# Mutating a minibinder against ABC-three component system middle component 6

The target, ABC-three component system middle component 6 from Escherichia: MIISDVTKPSQTLYYLGARLLECLSSNAYSYVDIIDLYNEFKSKNNNSSFTQYIYTLNWLYLLGLVDANENGDLILCF

The starting binder, 73 residues long: HPHGLSALELIRRLYKRFSREELKERFRAVLRRIGNLVRRMGKGLSSEQLRVLDEIDDASDDELDEIIDQIAA

Backbone model:
């Protein structure tokens, strides 16, 4: 299992998803680098792990709320 | 534009559009797509972050089931 025993990742995905959307929506630019977003997200969410970030991003992408291009730039989809 | 409650509601609403097996397959496919995109950026990734991406690619069906069950709750 790649998810920490400290926190249930699926419960935090609901919360972290909303937090990640806040990070994306607070940016003045249309495109956000994936690693820059991780660093901002980590700093605002009690140093959340890279694994939690990838799962959170993956969830938002699956729901169609974010999109990524071939260079790893992220945008809000609505 | 989304409002705070609407983000959680959008997640719950879109979840109901997919079967459990569809969600697992889509989640796994998106994991690989996002992982590949992150690897292409190359610079700025530690070797530990690259290892995490490899481990995520191998997430078990049981792990995916747990994620889906708790999101649906």
């Amino acid at each position: 299992m790649i998810i920490s025993d400290v926190t249930k990742p699926s419960q935090t995905l609901y919360y972290l998803g909303a937090r990640l959307l806040e990070c994306l929506s607070s940016n003045a630019y249309s495109y956000v680098d994936i690693i820059d977003l991780y660093n901002e997200f980590k700093s605002k969410n009690n140093n959340s792990s890279f694994t939690q970030y990838i799962y959170t991003l993956n969830w938002l992408y699956l729901l169609g709320l974010v999109d990524a291009n071939e260079n790893g730039d992220l945008i809000l989809c609505f | 534009h989304p409002h705070g409650l609407s983000a959680l509601e959008l997640i719950r609403r879109l979840y109901k559009r997919f079967s459990r097996e569809e969600l697992k397959e889509r989640f796994r496919a998106v994991l690989r797509r996002i992982g590949n995109l992150v690897r292409r950026m190359g610079k700025g990734l530690s070797s530990e972050q690259l290892r995490v991406l490899d481990e995520i690619d191998d997430a078990s069906d049981d792990e995916l089931d747990e994620i889906i069950d708790q999101i649906a709750a």

The site is largely helical and hydrophobic. Binder helix 1 meets target Y14, W59 and L63, helix 2 crosses target N58, Y61 and L62, helix 3 covers target F50, T51 and I54, and helix 4 reaches target L13 and Y55.

None of these binders has been made or assayed; all structures and binding effects are predictions. Each mutant is built on and compared with the reference, the best design so far. Residues belong to the binder unless marked as the target's.

## 1. Position 37

Problem: L37 grazes target A68, N69 and E70. What does L to K at position 37 do?

Solution: Predicted binding is reduced. The mutant cannot be placed reliably, so contacts offer no explanation.

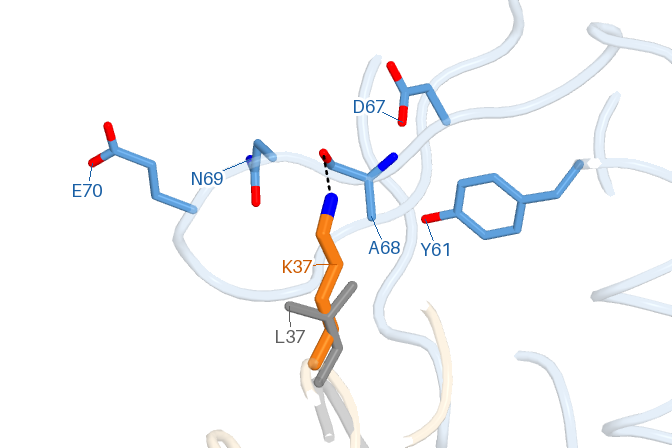
L to K at position 37 near target Y61, A68 and E70, with the old side chain gray, the new orange and target residues blue. These views use one predicted model apiece and draw its polar contacts as dashes; a bond that most other predictions lack is treated as absent in the text.

## 2. Positions 26 and 52

Problem: R26 rests on target L62, and V52 on target F50 and T51. What follows from R to W at position 26 with V to T at position 52?

Solution: The pair underperforms in silico. No dependable binding geometry emerges, and either mutation could be responsible.

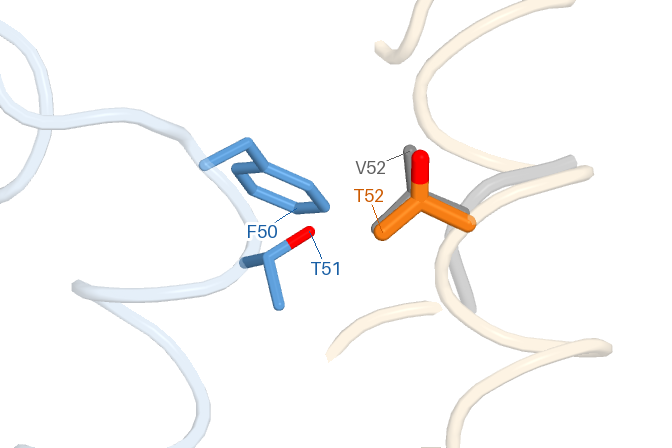
V to T at position 52, with target F50 and T51.

## 3. Position 23

Problem: L23 only brushes target L62. How does L to W at position 23 fare?

Solution: Predicted binding is essentially unchanged. The large ring lies against target W59, L62 and L63, so added contact alone need not bring a gain.

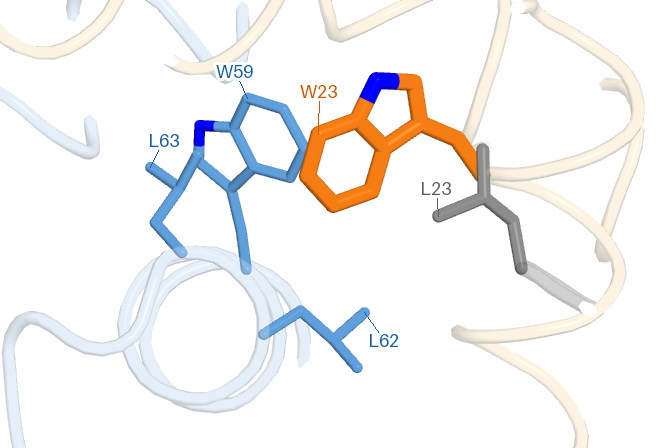
L to W at position 23, with target W59, L62 and L63.

## 4. Position 56

Problem: I56 nestles among target T51, I54 and Y55. What about I to Y at position 56?

Solution: The calculation disfavors it and finds no convincing pose. Tyrosine may be too bulky or polar for this space.

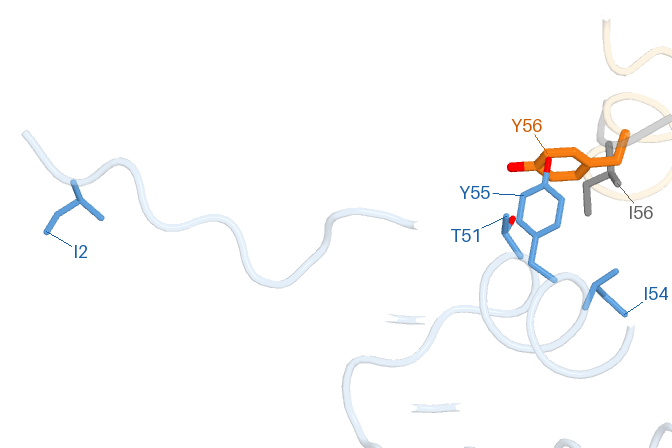
I to Y at position 56, with target T51, I54 and Y55.

## 5. Position 8

Problem: L8 leans on target Y14. Does L to Y at position 8 matter?

Solution: The mutant scores level with the reference. Y8 also meets target Y14, apparently doing leucine's job.

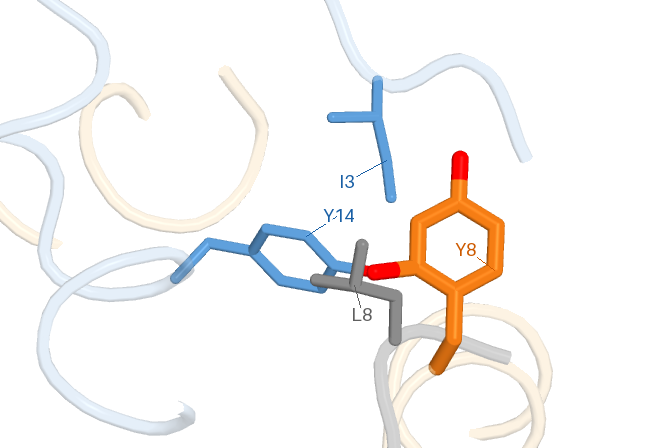
L to Y at position 8, with target I3 and Y14.

## 6. Position 52

Problem: V52 touches target F50 and T51. What happens with V to E at position 52?

Solution: Predicted binding is improved, making this the reference. E52 stays against target F50 and hydrogen-bonds to the backbone and side chain of target T51. Valine's side chain cannot accept such bonds, which likely explains the gain.

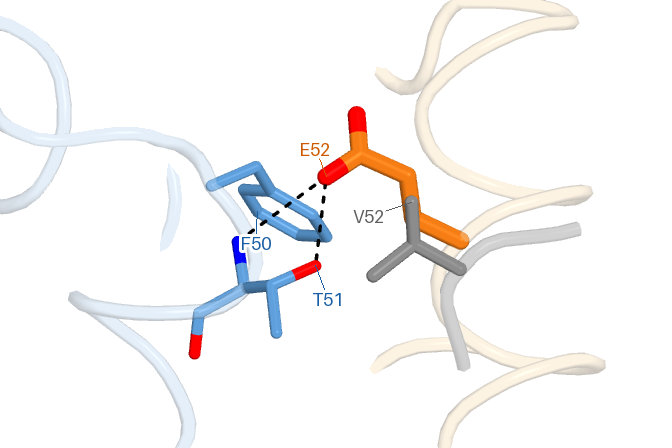
V to E at position 52, with target F50 and T51.

## 7. Positions 33, 41 and 49

Problem: R33 lies against and hydrogen-bonds to target Y61, M41 meets target N71, and Q49 target F50. What of R to I at position 33, M to A at position 41 and Q to W at position 49?

Solution: The predicted effect is neutral. I33 touches target Y61 without the hydrogen bond, A41 makes little contact, and W49 spreads over target I35, Y38 and F50. Gains and losses may cancel.

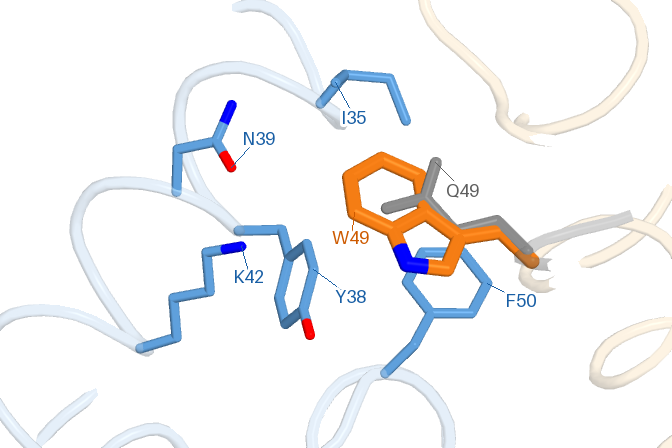
Q to W at position 49, with target I35, Y38 and F50.

## 8. Position 41

Problem: M41 still rests on target N71. How does M to S at position 41 compare?

Solution: It outperforms the reference in silico and replaces it. S41 merely skims target D33, I34 and I35, while binder I34 gains target I54 and binder L14 loses target W59. These contacts do not clearly explain the result; perhaps serine suits this loop.

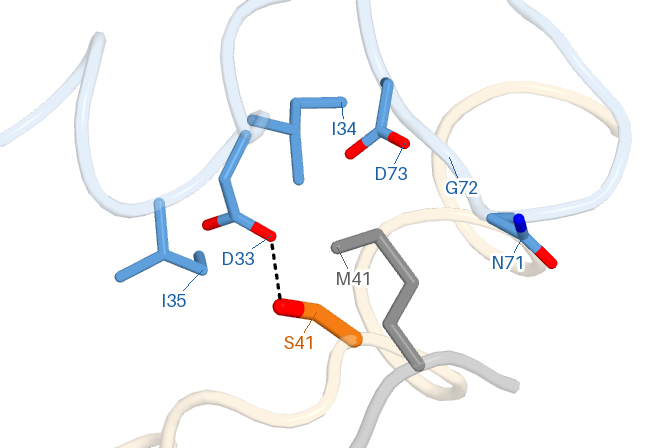
M to S at position 41, with target D33, I34, I35 and N71.

## 9. Positions 26, 49 and 70

Problem: R26 grazes target L62, Q49 contacts target F50, and Q70 meets target P9 and S10, with a backbone hydrogen bond to the latter. What comes of R to W at position 26, Q to V at position 49 and Q to M at position 70?

Solution: The mutant scores below the reference, and its placement is uncertain. It shares W26 with mutant 2, but neither isolates that mutation.

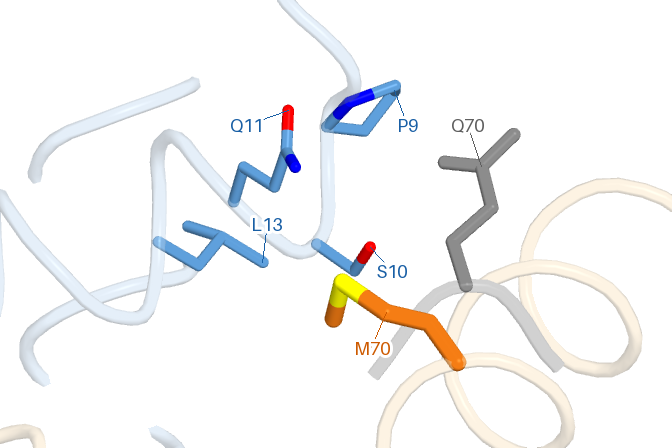
Q to M at position 70, overlaid on the reference pose, with target P9, S10 and L13.

## 10. Position 52

Problem: E52 touches target F50 and hydrogen-bonds to target T51. What does E to Y at position 52 do?

Solution: The predicted effect is negative. Y52 hardly reaches either residue, and the lost hydrogen bonds and packing are the probable cause.

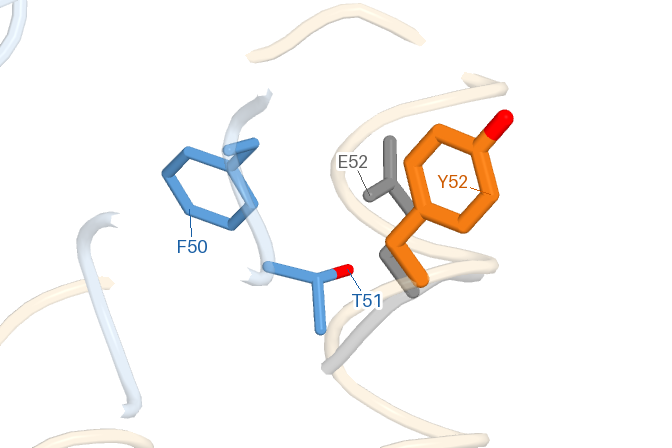
E to Y at position 52, with target F50 and T51.

## 11. Positions 7, 10 and 31

Problem: A7 brushes target L63, and L10 contacts target L63 and L65. L31 meets target Y55 and N58, with a backbone hydrogen bond to the latter. How do A to L at position 7, L to K at position 10 and L to A at position 31 fare?

Solution: The calculation favors the trio, which is carried forward. L7 settles onto target Y14 and G17, K10 keeps target L65, and A31 only grazes target N58. Leucine may fill the space glycine leaves open, though its contribution is not isolated.

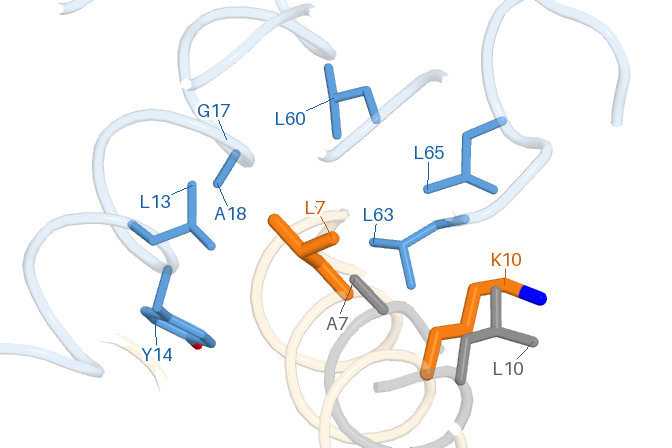
A to L at position 7 and L to K at position 10, with target Y14, G17, L63 and L65.

## 12. Positions 23 and 27

Problem: L23 now lacks a steady partner, while F27 lies on target Y55, N58 and W59. What about L to I at position 23 with F to Y at position 27?

Solution: This mutant scores above the reference and takes its place. I23 reaches target W59. Y27 keeps the ring's contacts, adds target L62 and hydrogen-bonds to target N58. Either the packing or the polar bond could account for the gain.

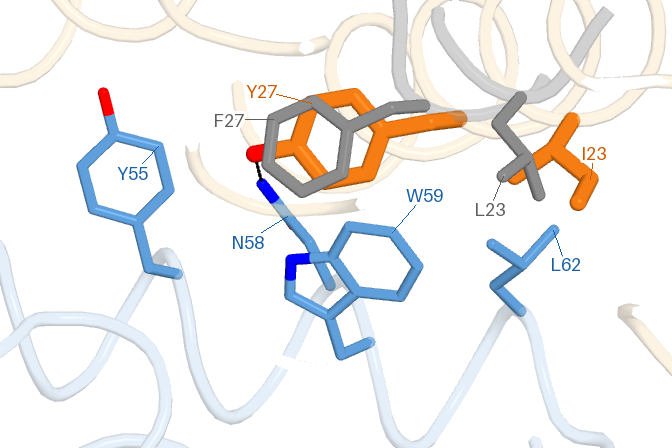
L to I at position 23 and F to Y at position 27, with target Y55, N58, W59 and L62.

## 13. Position 53

Problem: L53 sits against target F50 and I54. Does L to I at position 53 matter?

Solution: Predicted binding is about the same. I53 keeps both partners, suggesting that either branching pattern fits.

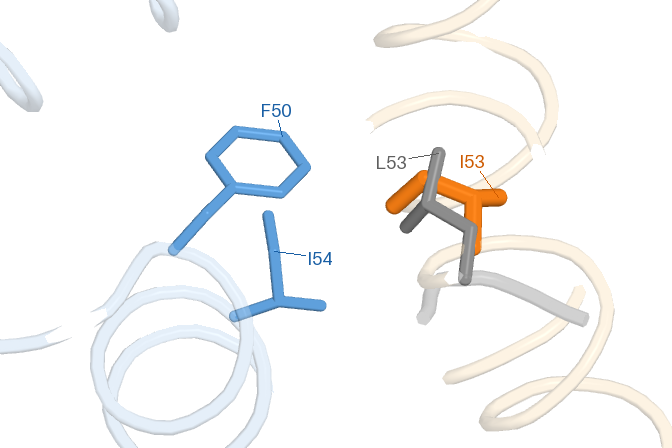
L to I at position 53, with target F50 and I54.

## 14. Positions 30 and 53

Problem: V30 contacts target N58, Y61 and L62, and L53 target F50 and I54. What follows from V to M at position 30 with L to K at position 53?

Solution: Predicted binding is sharply reduced, with no trustworthy pose. Methionine may crowd a tight spot, or lysine may bury a charge on a hydrophobic patch.

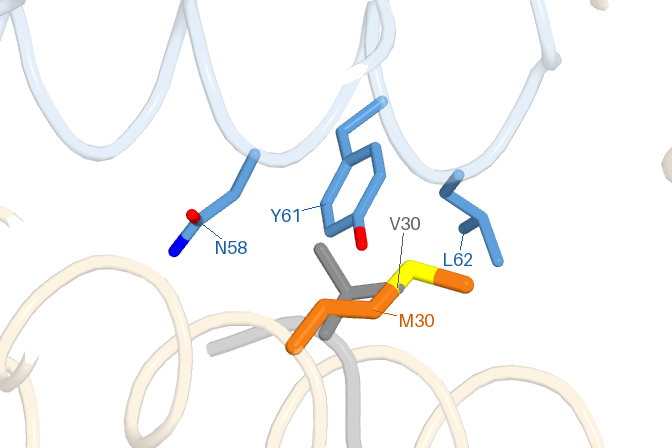
V to M at position 30, with target N58, Y61 and L62.

## 15. Position 16

Problem: K16 makes no consistent target contact. What does K to R at position 16 do?

Solution: The calculation shows no clear preference. Arginine keeps the charge and also stays off the target, presumably changing little.

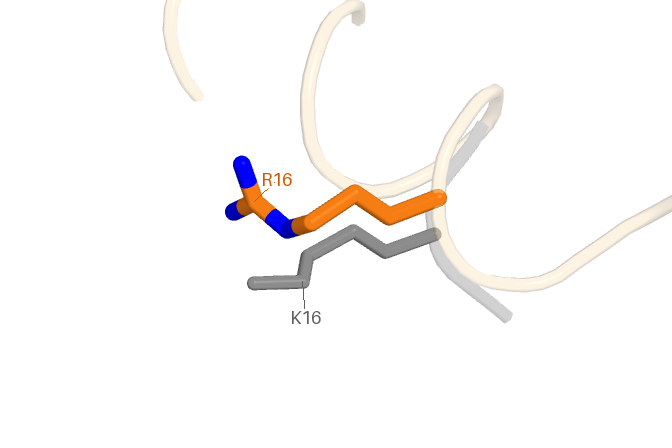
K to R at position 16, with no target residue near enough to draw.

## 16. Positions 38 and 49

Problem: V38 rests on target I34, and Q49 on target F50. What of V to S at position 38 with Q to W at position 49?

Solution: The pair is strongly disfavored by the calculation and cannot be positioned with confidence. Mutant 7 tolerates W49 in different company, so losing the hydrophobic V38 is the likelier, though unproven, cause.

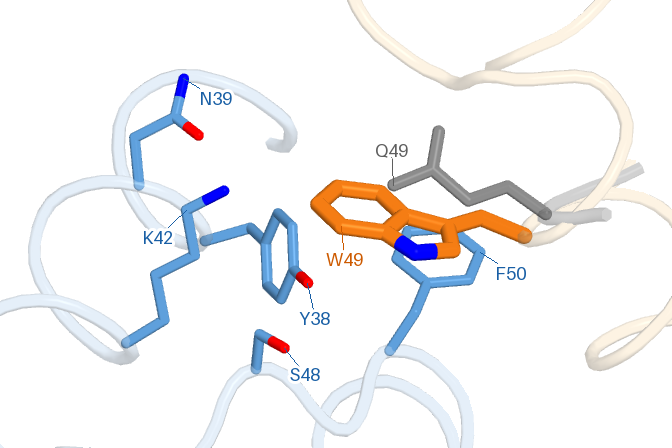
Q to W at position 49, overlaid on the reference pose, with target Y38, K42 and F50.

## 17. Positions 6, 53 and 71

Problem: S6 skims target L65, L53 meets target F50 and I54, and I71 target L13 and W59. How do S to I at position 6, L to I at position 53 and I to M at position 71 compare?

Solution: The mutant roughly ties with the reference in silico. I6 engages target L65, I53 keeps its partners, and M71 retains only target W59. Small effects may offset each other.

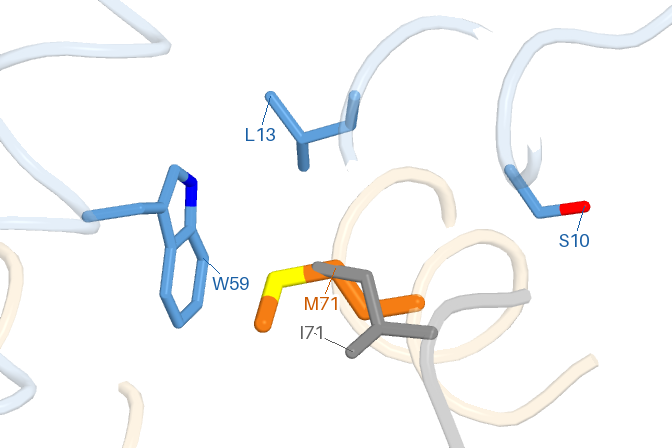
I to M at position 71, with target S10, L13 and W59.

## 18. Positions 8 and 71

Problem: L8 now just brushes target Y14, while I71 contacts target L13 and W59. What happens with L to R at position 8 and I to M at position 71?

Solution: The predicted effect is positive, and both mutations are kept. R8 lies against target Y14, and M71 against target L13 and Y14. These flexible side chains may cover the ring together, since M71 without R8 does not reach it in mutant 17. Neither can be credited alone.

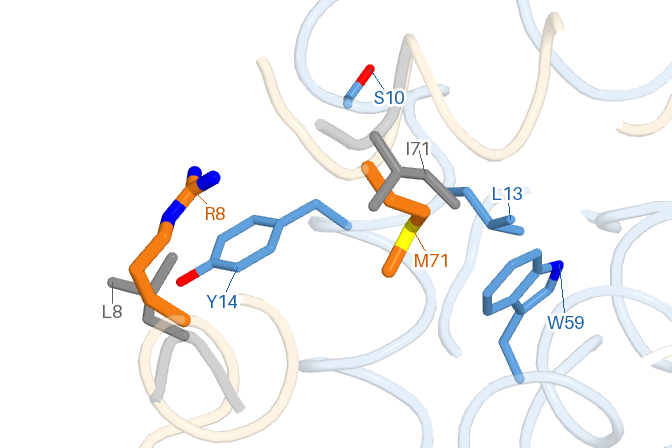
L to R at position 8 and I to M at position 71, with target L13, Y14 and W59.

## What this target wants

Mutant 18 is the best overall, with predicted binding far better than at the start: HPHGLSLREKIRRLYKRFSREEIKERYRAVARRIGNLVRRSGKGLSSEQLRELDEIDDASDDELDEIIDQMAA

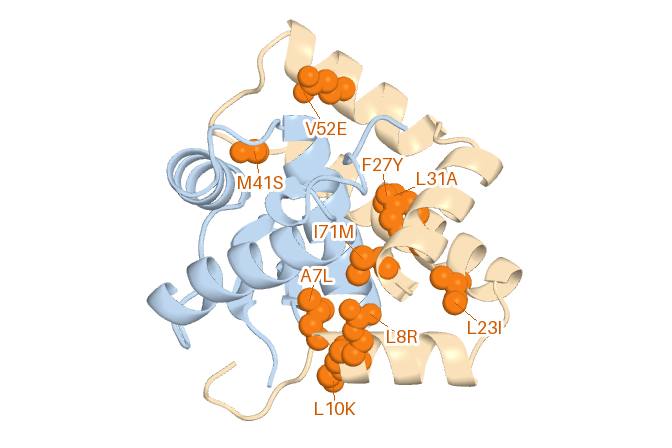
The final complex, with the target pale blue, the binder pale orange and side chains changed from the start as orange spheres.

This design carries the new residues L7, R8, K10, I23, Y27, A31, S41, E52 and M71. Only S41 and E52 show predicted gains as single mutations.

The predictions favor aliphatic side chains on the target's hydrophobic patches: valine at 30 and 38, leucine or isoleucine at 53, and isoleucine at 23 and 56. They also favor designs that surround target Y14 with L7, R8, I11 and M71.

Favored designs pair packing with hydrogen bonds, as Y27 does with target N58. Glutamate is preferred at 52, although its bonds to target T51 are absent from the final model, and serine is preferred to methionine in the loop at 41.

The predictions argue against lysine at 37 and tyrosine at 52 or 56. Methionine at 30, lysine at 53, serine at 38 and tryptophan at 26 also deserve caution, though each is disfavored only in combination with other mutations.